# Antibody Substitutions on a Winged Helix-Turn-Helix Protein

The target is the winged helix-turn-helix domain-containing protein from Nanoarchaeota archaeon.

Target sequence: MIKHPELISFILRAKNRKRILSLLEKEYKLPAQLMKETGMYKSHVSRTLKELKDKRLIACKNPDDHTFRFYTLTKKGKVILKEVKEELV

Starting antibody, heavy and light variable domains: VH: EVKLLESGGGLVQPGGSQKLSCAASGFTVSSYWMSWVRQAPGKGLEWIGEIMPDDGDTNYTPSLKDKFIISRDNAKNTLYLQMSKVRSEDTALYYCARDDSTALAYWGQGTTLTVSS VL: DIVMTQAAFSNPVTLGTSASISCRSSKSFSSRARQLLFYWYLQKPGQSPQLLIYQLTRRASGVPDRFSSSGSGTDFTLRISRVEAEDVGVYYCAQNVKRILTFGGGTKLEIK

The predicted pose of the binder on its target:
């Protein structure tokens, strides 16, 4: 049973949302790392991070730092990413 | 002024359970990742795990995941460390610490747990 | 699992001279971003640990500029110029690249 169908759909409608969530699964990441690993421009990474943060799927570990902001999955983000992976099987 | 005060230590029998507390003042715990770290007598620092009190998300040192549960009560501005099936090697000074800039910038004085034989 | 390895004791130093404390990681910190997830802590005798260095090279508030840190790959070094008696204690390196914090075993700074 899919518990969060609207969030799963939100993620699957844009490949970059899933890619960024997956990259945050095991490591803290900076936006610059996400740019390099996805090939996305800075503005696209920033917009995607904002969208994911607004859905509470990610959080910034050190929000007061203006130079090096590290992102990670939230508890909700971990659950939703697992469900997205199961939906694609 | 940021302050962290651990409590709930003392003597515990092997196989028993114990719950430690960390009372925070000078800030709201719900906004910060918070860690528990322990130090056995004469030994180094061992990170147990962390919690984001806002959503209850936790990460643990993998080898300790089954022994410890980190929780919080945001209304009391307090963190907890629940232990089960304690053994003599769990005898240690237990610290709580606040994450700032991904580092443990603020530490309490610690509370000592002693597991009797 | 990233293991951080330190010698238990530094070479003893004379007050006013320089000391170095080494830390080696079991896996390479191959990117600048990962290197920023590296830290030094000091535990003075009878005290709680205190943060000395974060983001590889940045001194925490109140830490004198005679403390400096560098490193890359697997090798990291804390340097203390003009060692003072108050610098005595155990120095721990640490990292949390994969969201799991691990400390080195600690290096005790000794004064001749």
């Amino acid at each position: 049973m899919i518990k969060h169908p609207e969030l799963i759909s939100f993620i699957l409608r844009a490949k970059n949302r899933k890619r960024i969530l997956s990259l945050l699964e095991k490591e803290y990441k900076l936006p610059a790392q996400l740019m390099k690993e996805t090939g996305m421009y800075k503005s696209h990474v920033s917009r995607t991070l904002k969208e994911l943060k607004d859905k509470r799927l990610i959080a910034c570990k050190n929000p007061d730092d203006h130079t090096f902001r590290f992102y990670t999955l939230t508890k909700k983000g971990k659950v939703i990413l697992k469900e997205v992976k199961e939906e694609l099987v | 002024e940021v302050k962290l005060l651990e409590s709930g230590g003392g003597l515990v029998q092997p196989g028993g359970s114990q719950k430690l507390s960390c009372a925070a003042s000078g800030f709201t715990v719900s906004s910060y990742w918070m860690s528990w770290v322990r130090q056995a007598p004469g030994k180094g620092l061992e990170w147990i795990g962390e919690i984001m009190p806002d959503d209850g998300d936790t990460n643990y040192t993998p080898s300790l995941k089954d022994k410890f549960i980190i929780s919080r009560d945001n209304a009391k501005n307090t963190l907890y460390l629940q232990m089960s099936k304690v053994r003599s090697e769990d005898t240690a000074l237990y610290y709580c610490a606040r994450d700032d800039s991904t580092a443990l910038a603020y530490w309490g004085q610690g509370t000592t747990l002693t597991v009797s034989s | 699992d990233i293991v951080m390895t330190q010698a238990a004791f530094s070479n003893p130093v004379t007050l006013g001279t320089s000391a170095s404390i080494s830390c080696r990681s079991s896996k390479s910190f191959s990117s600048r971003a990962r290197q920023l997830l590296f830290y030094w802590y000091l535990q003075k005798p009878g005290q709680s640990p205190q943060l000395l260095i974060y983001q590889l090279t940045r001194r925490a508030s109140g830490v004198p500029d005679r403390f400096s840190s560098s490193g890359s790959g697997t090798d990291f070094t804390l340097r203390i110029s003009r060692v003072e008696a108050e610098d005595v204690g155990v120095y721990y390196c640490a990292q949390n690249v994969k969201r799991i914090l691990t400390f080195g075993g600690g290096t005790k700074l000794e004064i001749k």

Nothing here was tested at the bench: the structures, and every effect on binding, are a model's predictions. Residues are numbered sequentially along each chain.

## CDR-L1 and CDR-H2

### Round 1

Problem: In CDR-L1, light-chain R34 forms a salt bridge with the target's E27 but has the like-charged K29 nearby. Light-chain L36 packs against F68 and F70. What happens with the substitutions R34V and L36N together?

Solution: The pair ranks far lower than the starting antibody, which remains the working design. The model no longer places either new side chain with confidence. Valine cannot pair with an acid, and asparagine is a polar replacement beside two phenylalanines, so both changes probably hurt. The round cannot divide the blame.

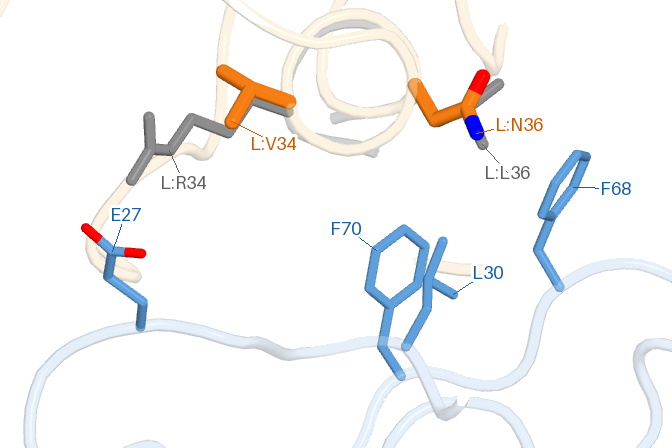
Light-chain R34V and L36N near the target's E27, L30, F68 and F70; old side chains are gray, new ones orange and target residues blue. Only one of the repeated predictions is pictured each time, with dashes for its possible hydrogen bonds; the discussion ignores those that don't recur across predictions.

### Round 2

Problem: Heavy-chain D55, in CDR-H2, makes slight contact with the target's T74 and K75. What does D55T do?

Solution: It is a poorer predicted binder, and the working design is unchanged. T55 has no steady contact with the target. Nearby, heavy-chain D57 gains packing on T74 but loses its salt bridge with K78, and light-chain R58 loses its own with D65. A likely reason is the loss of a negative charge beside a lysine-rich stretch.

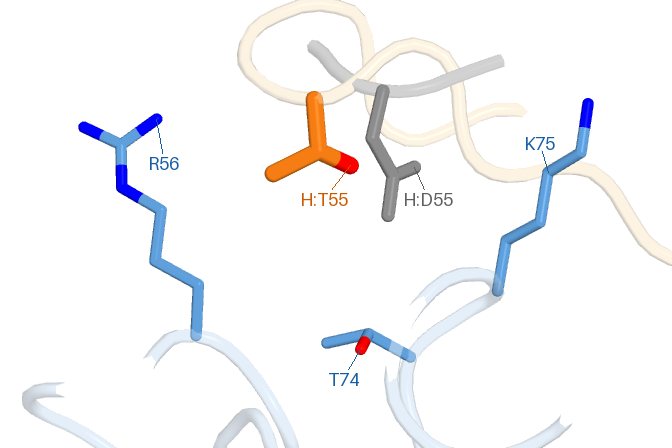
Heavy-chain D55T, with the target's R56, T74 and K75.

### Round 3

Problem: Return to light-chain R34, with its E27 salt bridge and its K29 neighbor. Light-chain S31, in the same loop, lightly touches the target's Q33. How does the pair S31N and R34H fare?

Solution: It ranks higher, so N31 and H34 join the working design. H34 keeps a hydrogen bond to E27, while N31 touches Q33 as lightly as serine did. Histidine may suit the spot because it stays polar toward E27 with less positive charge near K29, though S31N could also contribute.

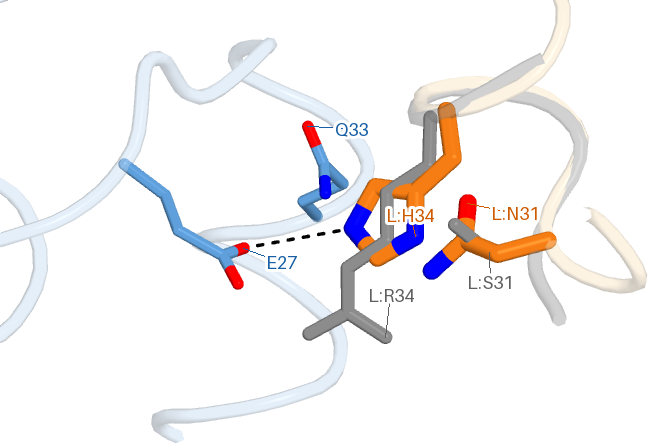
Light-chain S31N and R34H, with the target's E27 and Q33.

### Round 4

Problem: In CDR-H2, heavy-chain M52 has no steady target contact and heavy-chain G56 just grazes K75. What follows from M52Q with G56A?

Solution: This is a better predicted binder, and Q52 and A56 are carried forward. The Q52 side chain hydrogen-bonds to the backbone of L73, and A56 still only grazes K75. Heavy-chain D55 also gains a hydrogen bond to the backbone of K76. Glutamine's polar side chain, able to bond where methionine's could not, is a plausible source of the gain, but the two substitutions were not separated.

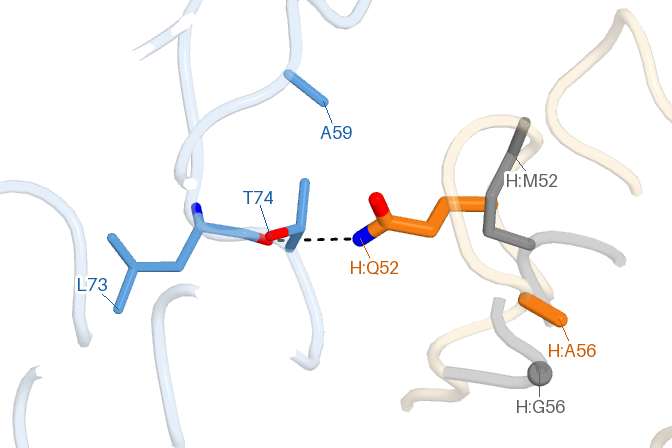
Heavy-chain M52Q and G56A, with the target's A59, L73 and T74.

### Round 5

Problem: Heavy-chain E50 hydrogen-bonds to the target's Y28 and forms a salt bridge with K61. Can an aromatic side chain replace it, as E50Y?

Solution: The prediction is level with the working design, which keeps E50. Y50 only brushes Y28, the K61 salt bridge is gone, and heavy-chain Q52 loses its bond to L73. The contacts do not explain why such losses leave the ranking about where it was.

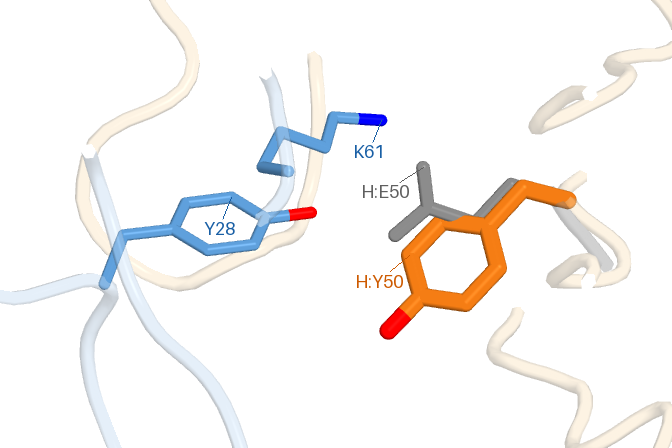
Heavy-chain E50Y, with the target's Y28 and K61.

### Round 6

Problem: In the current working design, heavy-chain D55 packs on the target's T74 and K75 and hydrogen-bonds to the backbones of K75 and K76. What does D55T do in this setting?

Solution: It ranks far lower, and D55 stays. T55 again finds no steady contact, and the Q52 bond to L73 and heavy-chain W33's packing on T72 disappear too. Threonine is shorter and uncharged, so it probably cannot replace an acid among these lysines.

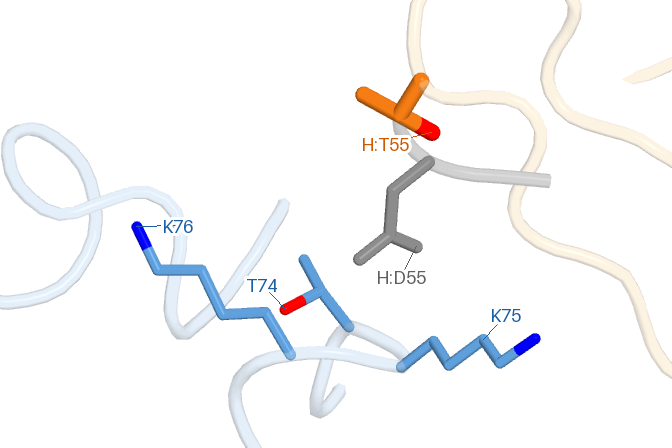
Heavy-chain D55T, with the target's T74, K75 and K76.

## CDR-L3 and CDR-H2

### Round 7

Problem: Light-chain K98, in CDR-L3, lightly touches the target's K26 and E27. Does K98R, which preserves the positive charge, matter?

Solution: It does: the variant is a better predicted binder, and R98 enters the working design. Its listed contacts are the same light touches as before, so they do not explain the gain.

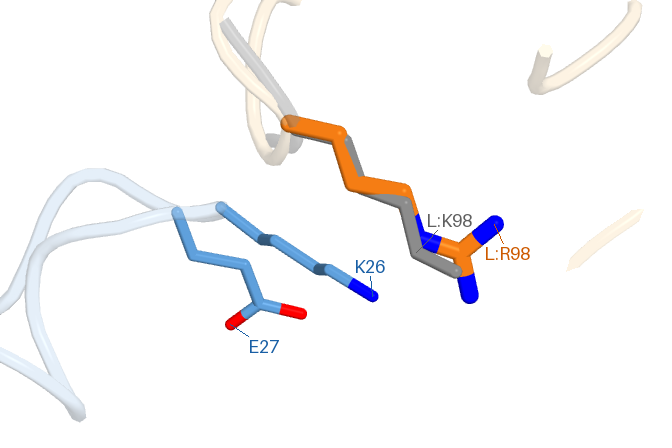
Light-chain K98R, with the target's K26 and E27.

### Round 8

Problem: Heavy-chain T58, in CDR-H2, barely reaches the target's K78. What does the much larger side chain of T58W bring?

Solution: The variant ranks higher, and W58 is carried forward. W58 itself makes only slight contact, with K75 and K78. Its neighbor A56 now packs on T74 and forms a backbone-to-backbone hydrogen bond with K75, while D54 and D55 lose packing on T74. The large aromatic ring may help by covering more of the lysine side chains, but the contacts support this only weakly.

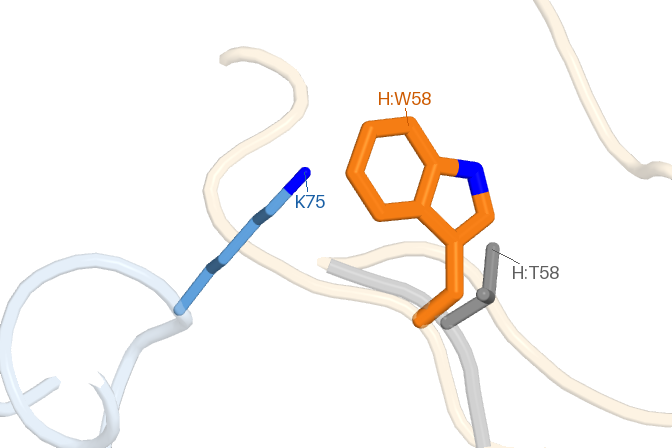
Heavy-chain T58W, with the target's K75.

### Round 9

Problem: Heavy-chain N59 lightly touches the target's Y28 and K78, and light-chain N96 packs on Y28. What is the effect of N59D and N96G together?

Solution: The pair is a poorer predicted binder, so both asparagines stay. D59 has no steady contact and G96 only skims Y28. Light-chain V97 also loses its packing on E27 and its backbone hydrogen bond with Y28. Glycine has no side chain to cover a tyrosine, which may be part of the cost; the share due to N59D is unknown.

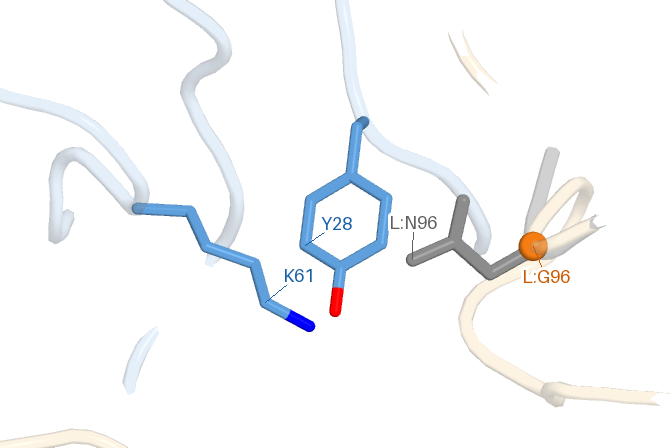
Light-chain N96G, with the target's Y28 and K61.

## Around Y28 and K75

### Round 10

Problem: Light-chain L37 packs on the target's Y28 and F70. Light-chain V97 packs on E27 and shares a backbone-to-backbone hydrogen bond with Y28. Can both sites take larger hydrophobic side chains, as L37F and V97I?

Solution: Together they rank far lower, and the working design stands. F37 still packs on Y28 and F70, but I97 only lightly touches E27 and Y28, without the backbone bond. Heavy-chain W33 also loses its hydrogen bond to the backbone of C60. The added bulk may disturb a close fit, at one site or both.

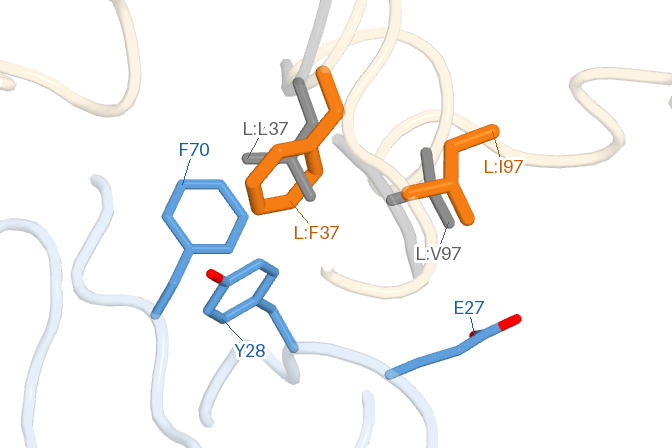
Light-chain L37F and V97I, with the target's E27, Y28 and F70.

### Round 11

Problem: Heavy-chain A56 packs on the target's T74 and bonds backbone to backbone with K75. Heavy-chain T102, in CDR-H3, packs on K61 and N62. How do A56N and T102N perform as a pair?

Solution: They make a far poorer predicted binder, and neither is kept. N56 merely grazes K75. N102 gains a hydrogen bond to K61 but leaves N62. The larger side chain at position 56 may not fit as alanine does, though T102N could share the blame.

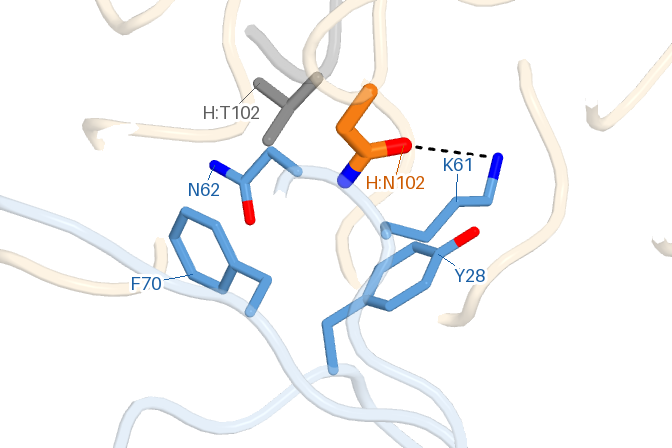
Heavy-chain T102N, with the target's Y28, K61, N62 and F70.

### Round 12

Problem: Light-chain A33 packs on the target's L30 and Q33. Light-chain R99 packs on K26, E27 and Y28, hydrogen-bonds to T72 and to the backbone of E25, and has the like-charged K78 close by. What happens with A33K and R99E?

Solution: The pair ranks far lower, leaving the working design as it was. K33 keeps alanine's contacts. E99 still packs on E27 and Y28 and bonds to T72, but loses E25 and K26, and light-chain N96 and V97 lose their contacts with Y28. An acid placed against E27 probably repels it, though A33K is not cleared.

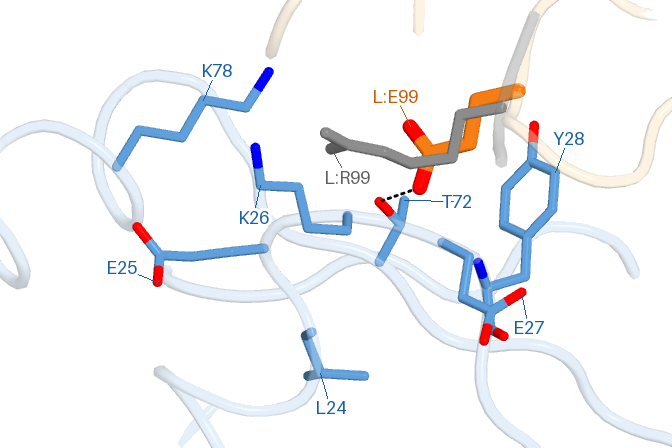
Light-chain R99E, with the target's L24, E25, K26, E27, Y28, T72 and K78.

### Round 13

Problem: Consider light-chain L37 alone, packed on the target's Y28 and F70. What if it becomes polar, as L37Q?

Solution: It is a poorer predicted binder, and L37 remains. Q37 packs on F70 but no longer on Y28, and N96 and V97 lose their contacts with Y28 as well. A polar amide is probably a weaker partner for these aromatic rings than leucine.

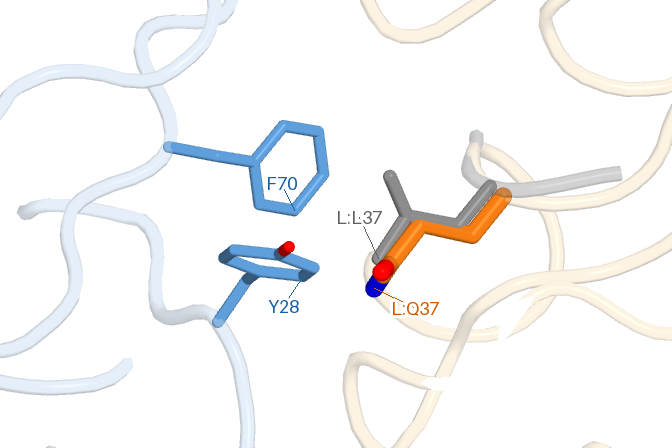
Light-chain L37Q, with the target's Y28 and F70.

### Round 14

Problem: Heavy-chain A56 packs on T74 and bonds through its backbone to K75. Does an acid near that lysine help, as A56E?

Solution: The variant ranks lower, and A56 stays. E56 only grazes K75, without the T74 packing or the backbone bond. The longer side chain probably fits less well, and its charge gains no salt bridge in return.

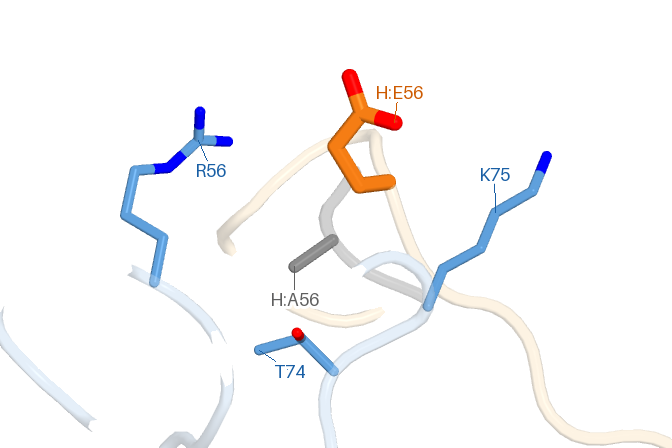
Heavy-chain A56E, with the target's R56, T74 and K75.

## Around Y28 and K61

### Round 15

Problem: Heavy-chain E50 still bonds to the target's Y28 and pairs with K61, and light-chain R32 lightly touches F68. What comes of E50Y with R32L?

Solution: The pair is a poorer predicted binder, and the working design holds. L32 now packs on F68, and light-chain R98 gains a salt bridge with E27, but Y50 only brushes Y28 and K61. The lost K61 pairing may matter, yet E50Y alone was about neutral in an earlier working design, so the cause stays open.

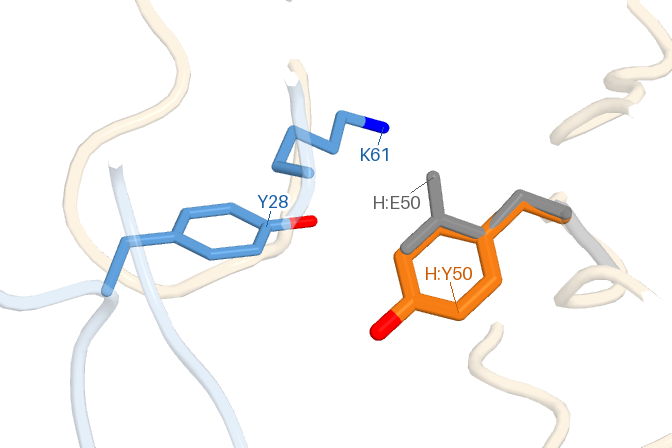
Heavy-chain E50Y, with the target's Y28 and K61.

### Round 16

Problem: Light-chain L37 packs on Y28 and F70, while light-chain R99 spans K26, E27 and Y28 and bonds to T72 and the backbone of E25. What do L37F and R99K do together?

Solution: They rank far lower, and neither is adopted. F37 keeps leucine's contacts. K99 keeps its packing and the T72 bond, and exchanges the backbone of E25 for that of L24. Elsewhere, W33 loses its bond to C60 and N96 its packing on Y28. Since the positive charge is preserved, the bulk of F37 is a reasonable suspect, but not an isolated one.

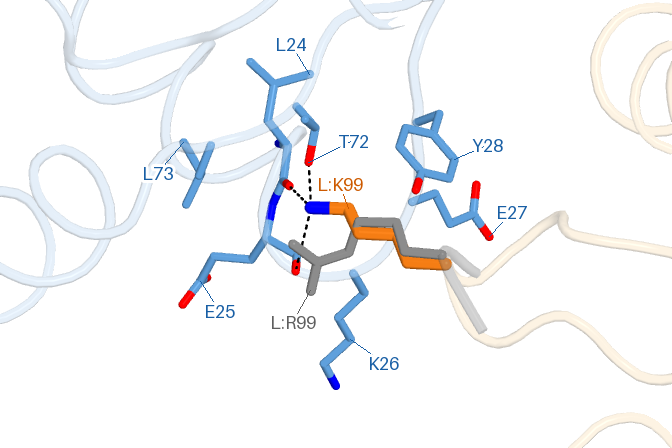
Light-chain R99K, with the target's L24, E25, K26, E27, Y28, T72 and L73.

### Round 17

Problem: Must light-chain R99, with its hydrogen bonds to T72 and the backbone of E25, be charged at all? Try R99L alone.

Solution: The prediction is about even with the working design, which keeps R99. L99 still packs on K26, E27 and Y28 but gives up both hydrogen bonds. Removing a positive charge from beside K78 may offset that loss.

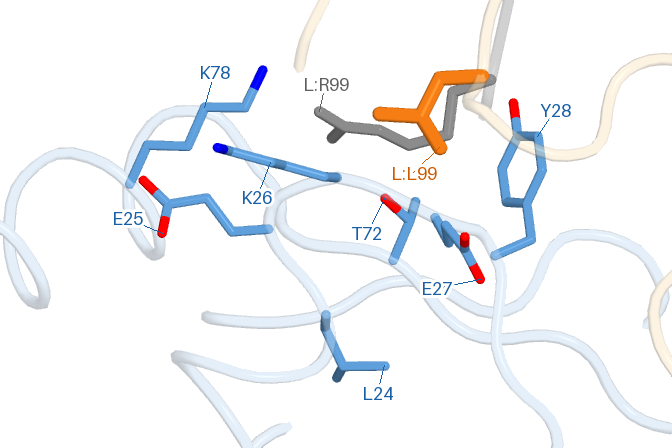
Light-chain R99L, with the target's L24, E25, K26, E27, Y28, T72 and K78.

### Round 18

Problem: Light-chain N96 packs on the target's Y28. What does an acid do there, as N96E?

Solution: It ranks lower, so N96 stays. E96 keeps the Y28 packing and adds a hydrogen bond to Y28 and a salt bridge with K61, while V97 loses its packing on E27. The contacts at this site look richer, and they do not explain the poorer prediction.

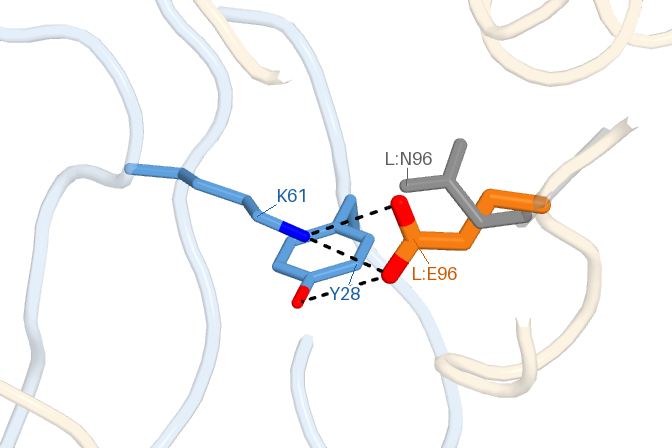
Light-chain N96E, with the target's Y28 and K61.

## What this target wants from a binder

The best design overall is the one reached in round 8. It carries heavy-chain M52Q, G56A and T58W and light-chain S31N, R34H and K98R, and it ranks far higher than the starting antibody.

Final antibody: VH: EVKLLESGGGLVQPGGSQKLSCAASGFTVSSYWMSWVRQAPGKGLEWIGEIQPDDADWNYTPSLKDKFIISRDNAKNTLYLQMSKVRSEDTALYYCARDDSTALAYWGQGTTLTVSS VL: DIVMTQAAFSNPVTLGTSASISCRSSKSFSNRAHQLLFYWYLQKPGQSPQLLIYQLTRRASGVPDRFSSSGSGTDFTLRISRVEAEDVGVYYCAQNVRRILTFGGGTKLEIK

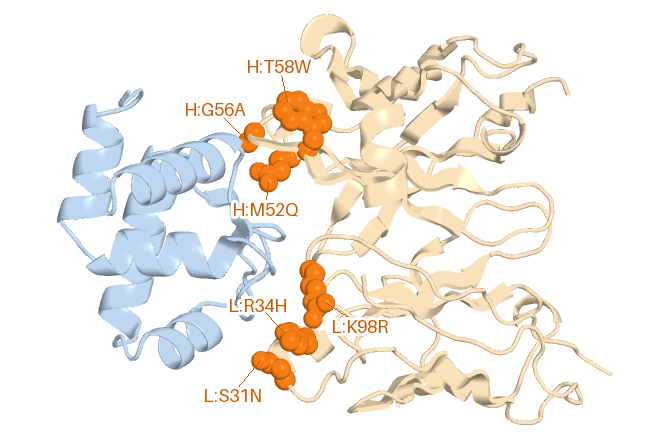
The whole final complex, target pale blue and binder pale orange, with side chains that differ from the start shown as orange spheres.

Against the lysines K75, K76 and K78, the predictions favor an acid at heavy-chain position 55, where threonine lost twice. They favor a small residue at 56: glutamate did worse alone, and asparagine did worse in a pair. Tryptophan at 58 is favored over threonine. Glutamine at 52 gains a bond to L73, though its benefit was never separated from that of G56A.

Around Y28 and F70, light-chain position 37 favors leucine. Glutamine ranked lower alone, and phenylalanine appeared in two pairs that ranked far lower. Asparagine at 96 is preferred to glutamate and probably to glycine. Light-chain L36, against F68 and F70, is best left hydrophobic, on the evidence of one paired substitution.

Near E27, histidine at light-chain 34 and arginine at 98 are favored. Position 99 accepts arginine or leucine about equally; glutamate there is best avoided, although its only trial was paired. Heavy-chain E50 pairs with K61, but tyrosine was about neutral on its own, so that salt bridge looks helpful rather than essential.

The broad advice is to set acids against the lysines, keep hydrophobic side chains on the aromatic patch, and be wary of extra bulk where the fit is already close. An added contact is not enough by itself, as N96E shows.